# Mutating a nanobody against the conjugal transfer protein TraD

A tyrosine marks this site on *Fusobacterium* TraD, sitting beside an isoleucine in a short loop flanked by helices. The binder is a 115-residue nanobody (VHH). All structures and binding effects described here are computed rather than measured.

Target sequence: MGSLEKINDKIHKLKYNISLLRSRKKAQEKSESKKKRIERARKLLRLGILFEMTSTDIYSTELIIGYLLELKEKKIYEIGALKYYGNKILIENSIEKHDQREVIFLDTDEKKRRNHKLISFGALFEMTLTDTFSIAVLISYLENLHSLNDKEFDSYQENGEEYLKNRRKKNGE

Starting binder: QVQLVESGGGLVQAGGSLRLSCAASGFALPDYVVYWYRQAPGKEREWVAAIAPRPPVTEYADSVKGRFTISRDNAKNTVYLQMNSLKPEDTAVYYCYVRYFNEYWGQGTQVTVSA

Numbering is sequential along each chain rather than by an antibody scheme. Mutations are always in the binder, and each trial is compared with the parent, the best design up to that point. The starting binder has no reliable predicted placement on TraD.

## Trial 1. Y100R

Y100R in the binder is expected to raise affinity for the target. With arginine at this CDR3 position the nanobody settles into a defined pose, in which its Arg100 lies against target Glu143 and forms a salt bridge. Tyrosine offers no positive charge, so the ion pair plausibly helps fix the loop in place. This mutant becomes the parent.

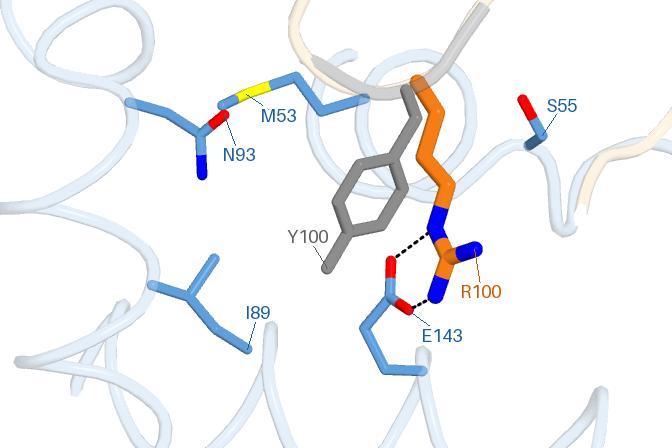
Y100R near target Met53, Ser55 and Glu143, with the old side chain in gray, the new one in orange and target residues in blue. Dashes in these pictures mark polar contacts in a single prediction; only those that persist from model to model count as bonds in the text.

## Trial 2. A52G + R54N + R99K

The A52G + R54N + R99K mutant should bind far less avidly than the parent, and its pose becomes uncertain. In the parent's CDR2, Ala52 rests on target Ile58 and Tyr59, while Arg54 only grazes the surface. In CDR3, Arg99 hydrogen-bonds to the backbone of target Glu52 and pairs with target Asp57. Glycine removes a methyl group and lysine offers fewer hydrogen-bond donors than arginine; either could contribute. The parent is kept.

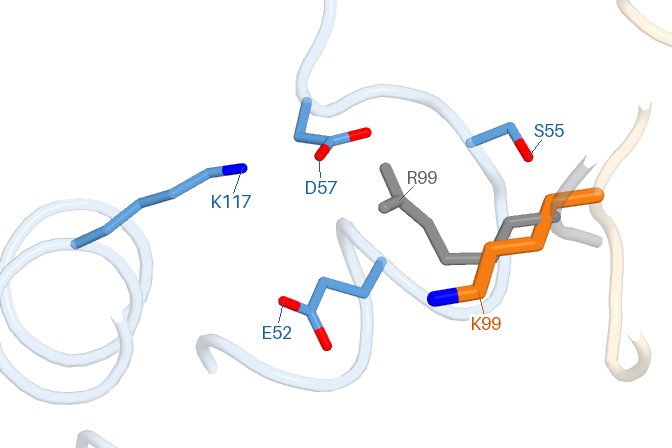
R99K with target Glu52, Ser55, Asp57 and Lys117.

## Trial 3. Y35R

Modelling indicates that Y35R leaves the interface about as strong as before. In CDR1, Tyr35 hydrogen-bonds to target Asp57; arginine makes a salt bridge there and a hydrogen bond to target Ser55. Binder Arg99 gains contact with target Met53 but loses its bond to the Glu52 backbone, and binder Val57 leaves target Tyr59 and Phe153. Gains and losses may cancel, and the mutation is not retained.

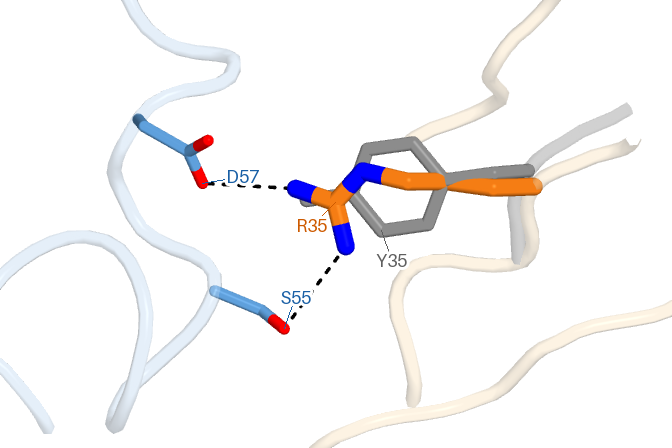
Y35R with target Ser55 and Asp57.

## Trial 4. V33S + R54K + V57F

V33S + R54K + V57F is predicted to strengthen binding greatly. In CDR1, Val33 makes only packing contacts with target Ser55 and Ile58, whereas Ser33 hydrogen-bonds to Ser55 and Asp57. In CDR2, Lys54 replaces a glancing arginine, lying along target Tyr59 and Phe153 and hydrogen-bonding to Tyr59 and the Leu148 backbone. Binder Phe57 extends the valine's contact with Tyr59 and Phe153 to target Ile58, Ser60 and Leu63, as suits a broad ring on a largely hydrophobic patch.

The pose shifts: framework Tyr37 and Trp47 reach target Glu110 and Arg113, while binder Arg99 gives up its bonds to target Glu52, Ser55 and Asp57. This trial alone cannot apportion the credit, and all three mutations are carried forward.

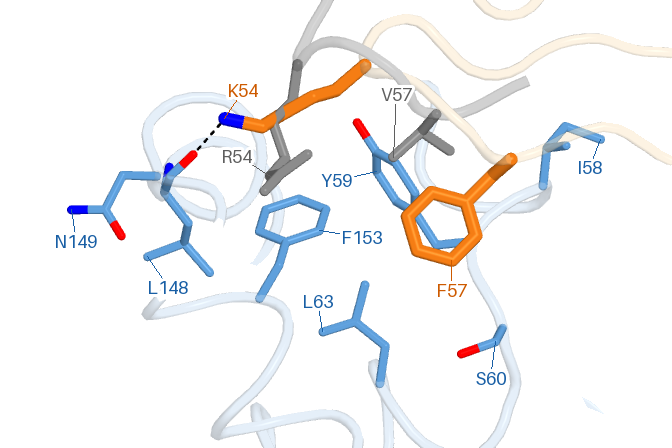
R54K and V57F with target Ile58, Tyr59, Leu63, Leu148 and Phe153.

## Trial 5. A28T + D31S + N102L

A28T + D31S + N102L is expected to leave affinity essentially intact. Binder positions 28 (CDR1) and 102 (CDR3) make no lasting target contact before or after, and Ser31 merely brushes target Ser55 and His146. New framework contacts with target Leu106 and Glu110 bring no evident benefit. The parent stands.

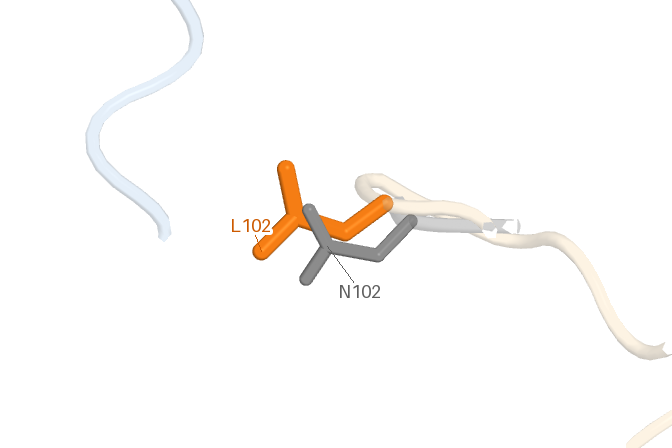
N102L, with no target residue close enough to be drawn.

## Trial 6. I51Y

The I51Y mutant should bind much less avidly than the parent, and it cannot be placed reliably. Binder Ile51 in CDR2 hardly reaches target Ile58, so lost contacts do not explain the result. This residue usually points into the nanobody's core, where a bulky tyrosine might distort the loop. The mutation is discarded.

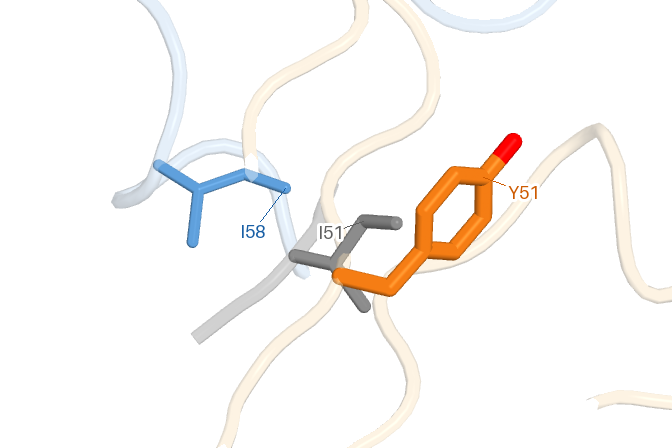
I51Y with target Ile58.

## Trial 7. F57V

In the model, F57V weakens the interface sharply. Binder Phe57 spans target Ile58, Tyr59, Ser60, Leu63 and Phe153, whereas valine only skims Ile58. Binder Ser33 also loses its bond to target Asp57, and binder Arg99's renewed salt bridge with that aspartate does not compensate. This single reversion shows that the ring matters in this parent, probably by covering a patch that valine is too short to fill. Phe57 stays.

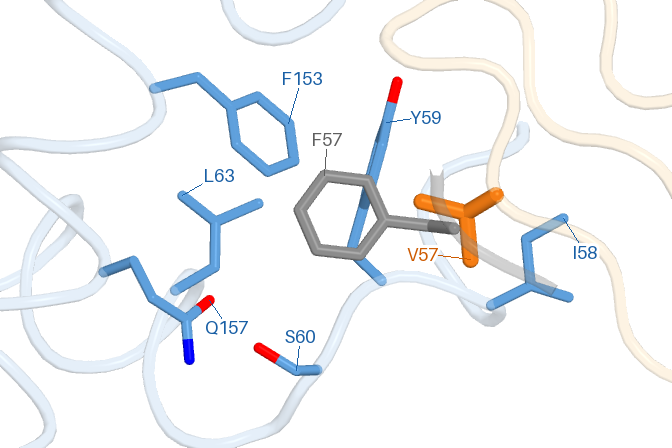
F57V with target Ile58, Tyr59, Ser60, Leu63 and Phe153.

## Trial 8. S33T + K54R + R100G

S33T + K54R + R100G is predicted to weaken binding. Binder Thr33 keeps the serine's hydrogen bonds, and binder Arg54 stays on target Tyr59 and Phe153, losing the bond to Tyr59 but adding a salt bridge with Asp150. Binder Gly100, however, gives up the salt bridge with target Glu143 and the close fit along Met53, Thr54 and Ser55. That loss is the likeliest cause, although it is not isolated. None of these mutations is kept.

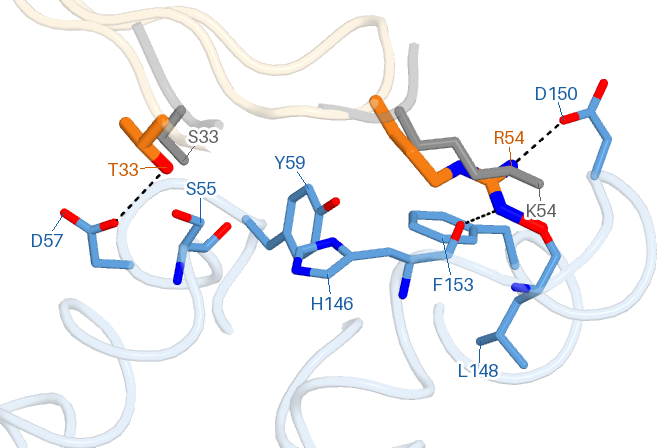
K54R and S33T with target Ser55, Asp57, Tyr59, Asp150 and Phe153.

## Trial 9. Y32F + K54H + F101W

Y32F + K54H + F101W is expected to lower affinity. Binder residue 32 stays marginal. His54 preserves the binder's hold on target Tyr59 and Phe153, trading a hydrogen bond to the Leu148 backbone for one to Asp150. In CDR3, Trp101 keeps the phenylalanine's contacts with target Met53, Ile89, Asn93 and Ile95, adds Thr54 and Ile139, and hydrogen-bonds to Glu143. The contacts do not account for the decline, so a wider footprint is no guarantee of improvement. The parent is unchanged.

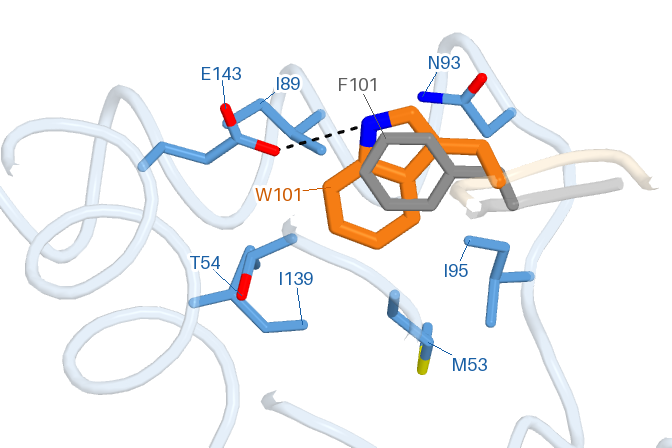
F101W with target Met53, Ile89, Asn93, Ile95, Ile139 and Glu143.

## Trial 10. K54R + F57V + R100Y

The K54R + F57V + R100Y mutant should bind far less avidly than the parent, and no dependable pose emerges. It differs from the starting binder only by Ser33, which is evidently insufficient alone. Both the ring on the target's Tyr59 patch and the charge facing target Glu143 are gone, consistent with trials 7 and 1. The reversions are rejected.

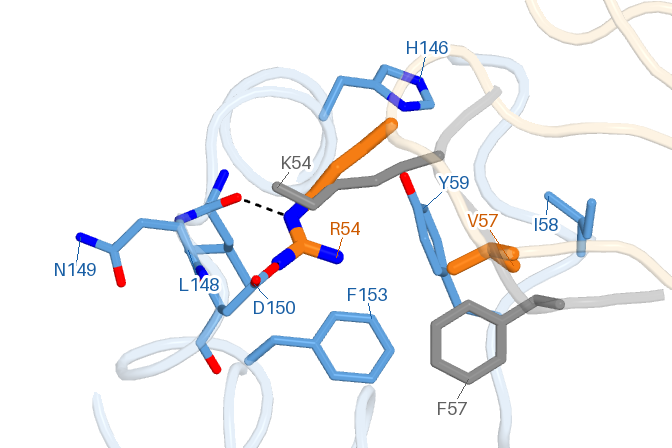
K54R and F57V with target Ile58, Tyr59, Leu148, Asp150 and Phe153.

## Trial 11. S33R + E59L + R100F

Modelling suggests that S33R + E59L + R100F severely weakens the interface, leaving the pose unresolved. Binder Ser33 fits closely against target Ser55 and Asp57, where arginine may be too large. Leucine cannot reproduce the salt bridge from Glu59 in CDR2 to target Lys117, nor phenylalanine that from binder Arg100 to target Glu143. Any of these could be responsible, and the parent is retained.

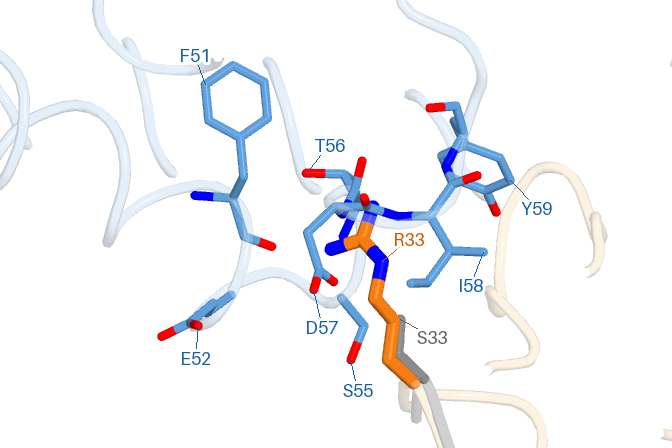
S33R laid onto the parent's pose, with target Ser55, Thr56, Asp57 and Ile58.

## Trial 12. P53G + F57A + R100L

P53G + F57A + R100L is predicted to weaken binding greatly, with no settled placement. In CDR2, Pro53 rests against target Ser55 and His146, and glycine would both remove that contact and loosen the loop. Binder Ala57 is shorter still than the valine of trial 7, and binder Leu100 has no charge for target Glu143. The proline's share cannot be separated, and the set is dropped.

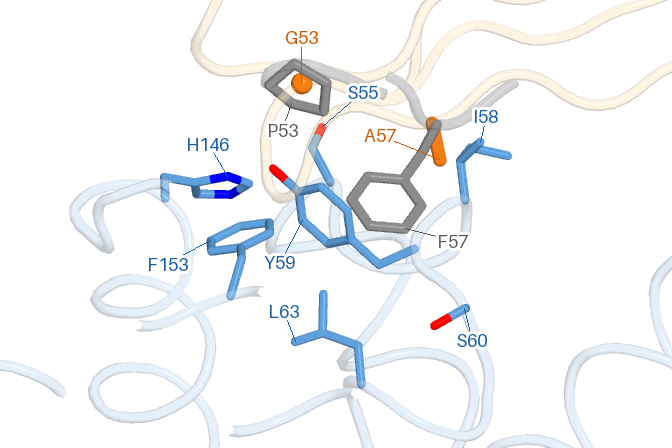
F57A and P53G laid onto the parent's pose, with target Ser55, Tyr59, Leu63, His146 and Phe153.

## Trial 13. T58S + E59L + F101L

T58S + E59L + F101L is expected to lower affinity substantially, and the pose is again uncertain. Binder Thr58 has only slight contact with target Ile58. Binder Glu59 lies against Ile58 while pairing with target Lys117, and leucine could supply only the hydrophobic part. Binder Leu101 may also cover target Met53, Ile89 and Ile95 less well than phenylalanine does. E59L recurs from trial 11 but is not isolated in either. The parent remains.

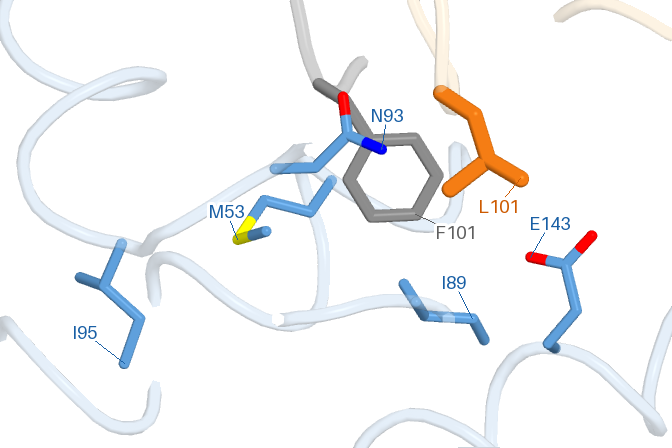
F101L with target Met53, Ile89, Asn93, Ile95 and Glu143.

## Trial 14. Y32E + Y35N + P53D

The Y32E + Y35N + P53D mutant should bind much less avidly than the parent, and it lacks a credible pose. Binder Tyr32 is peripheral, but Tyr35 hydrogen-bonds to target Asp57, which the shorter asparagine may not reach. Replacing binder Pro53 removes the ring that meets target Ser55 and His146. The added carboxylates may also be repelled by target Asp57 and Glu143. Nothing is carried forward.

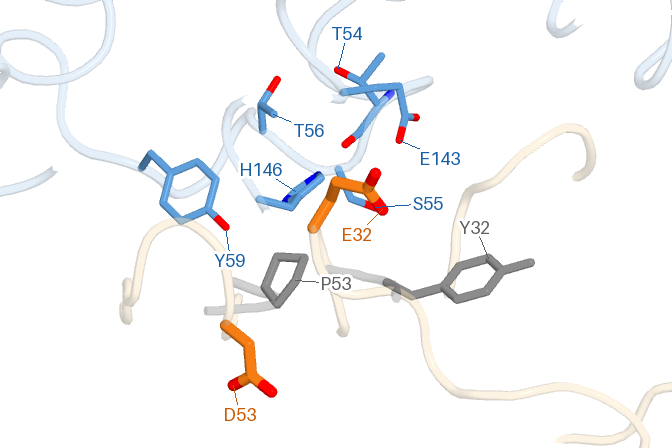
Y32E and P53D laid onto the parent's pose, with target Ser55, Tyr59, Glu143 and His146.

## Trial 15. D31S + P56S + N102L

In the model, D31S + P56S + N102L strengthens the interface. Binder Ser31 remains marginal, and position 56 in CDR2 has no persistent contact as proline or serine. Unlike the asparagine, binder Leu102 now leans on target Lys97 and His98. Binder Lys54 gains a salt bridge with target Asp150 and binder Arg100 a hydrogen bond to the target's Thr54 backbone, while binder Phe57 releases target Ile58 and Ser60.

D31S and N102L gave no predicted gain alongside A28T in trial 5. Removing the proline may therefore let the loops settle differently, though P56S is untested alone. This mutant becomes the parent.

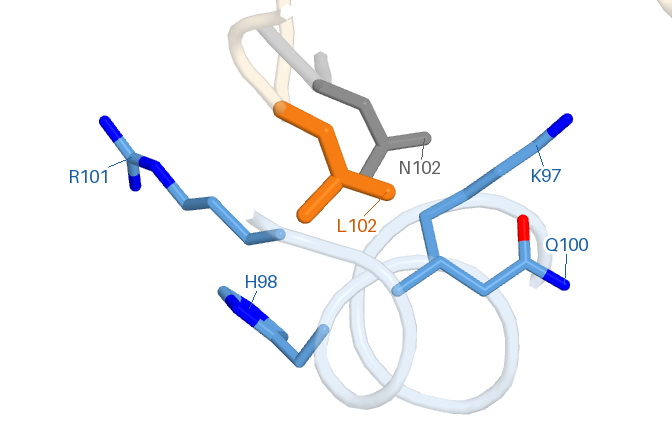
N102L with target Lys97, His98, Gln100 and Arg101.

## Trial 16. K54L + F57M + E103R

K54L + F57M + E103R is predicted to weaken binding markedly, and the pose is no longer well defined. Binder Leu54 cannot pair with target Asp150, and binder Met57 lacks the flat ring that meets target Tyr59, Leu63 and Phe153. In CDR3, Glu103 forms a salt bridge with target Arg101, so arginine would turn attraction into repulsion. The causes cannot be separated, and the parent is kept.

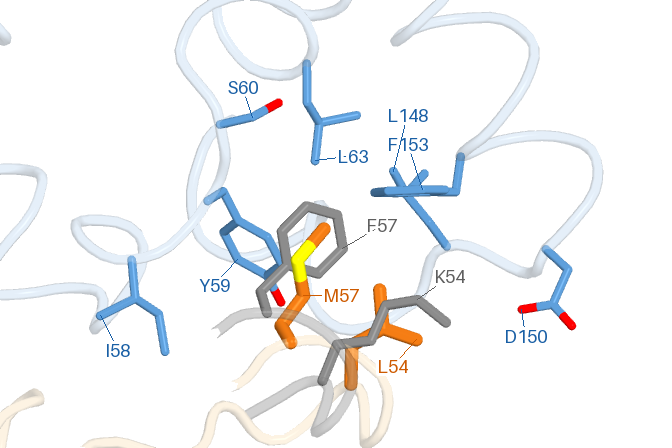
F57M and K54L with target Tyr59, Leu63, Leu148, Asp150 and Phe153.

## The resulting design

The best design is that of trial 15, carrying D31S + V33S + R54K + P56S + V57F + Y100R + N102L. It has a confidently modelled interface and is predicted to bind far better than the starting binder.

Final binder: QVQLVESGGGLVQAGGSLRLSCAASGFALPSYSVYWYRQAPGKEREWVAAIAPKPSFTEYADSVKGRFTISRDNAKNTVYLQMNSLKPEDTAVYYCYVRRFLEYWGQGTQVTVSA

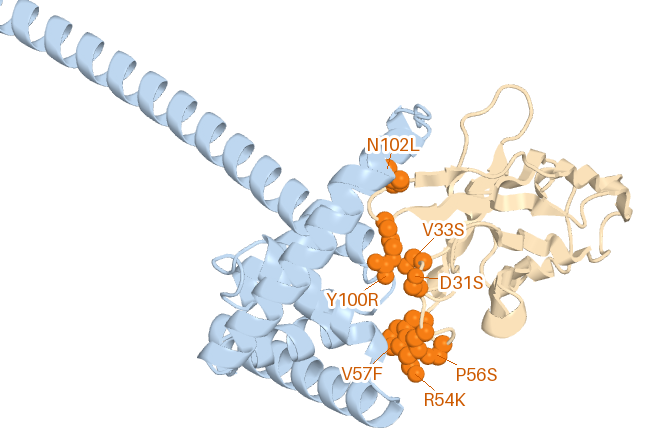
The whole final complex, with the target in pale blue, the binder in pale orange and side chains that differ from the start as orange spheres.

## What this site favors

The predictions favor phenylalanine at binder position 57, against target Tyr59, Leu63 and Phe153, and arginine at 100, paired with target Glu143. These preferences have the most direct support, each from a single mutation.

The remaining preferences are inferred mostly from contacts and combined mutations. At the target's Ser55 and Asp57, the models favor a small hydroxyl side chain at binder position 33 and a long hydrogen-bond donor at 35, either tyrosine or arginine. Binder Lys54 suits target Tyr59 and Phe153 while reaching Asp150, and binder Phe101 suits target Met53 and Ile89. Glutamates at binder positions 59 and 103 complement target Lys117 and Arg101. Binder Leu102 meets target Lys97 and His98, but only in the design that also has Ser56.

The predictions argue against shrinking binder residue 57, removing the charge at 100 or placing tyrosine at 51. More tentatively, they disfavor bulk at 33, loss of either glutamate and new acidic residues facing target Asp57 and Glu143.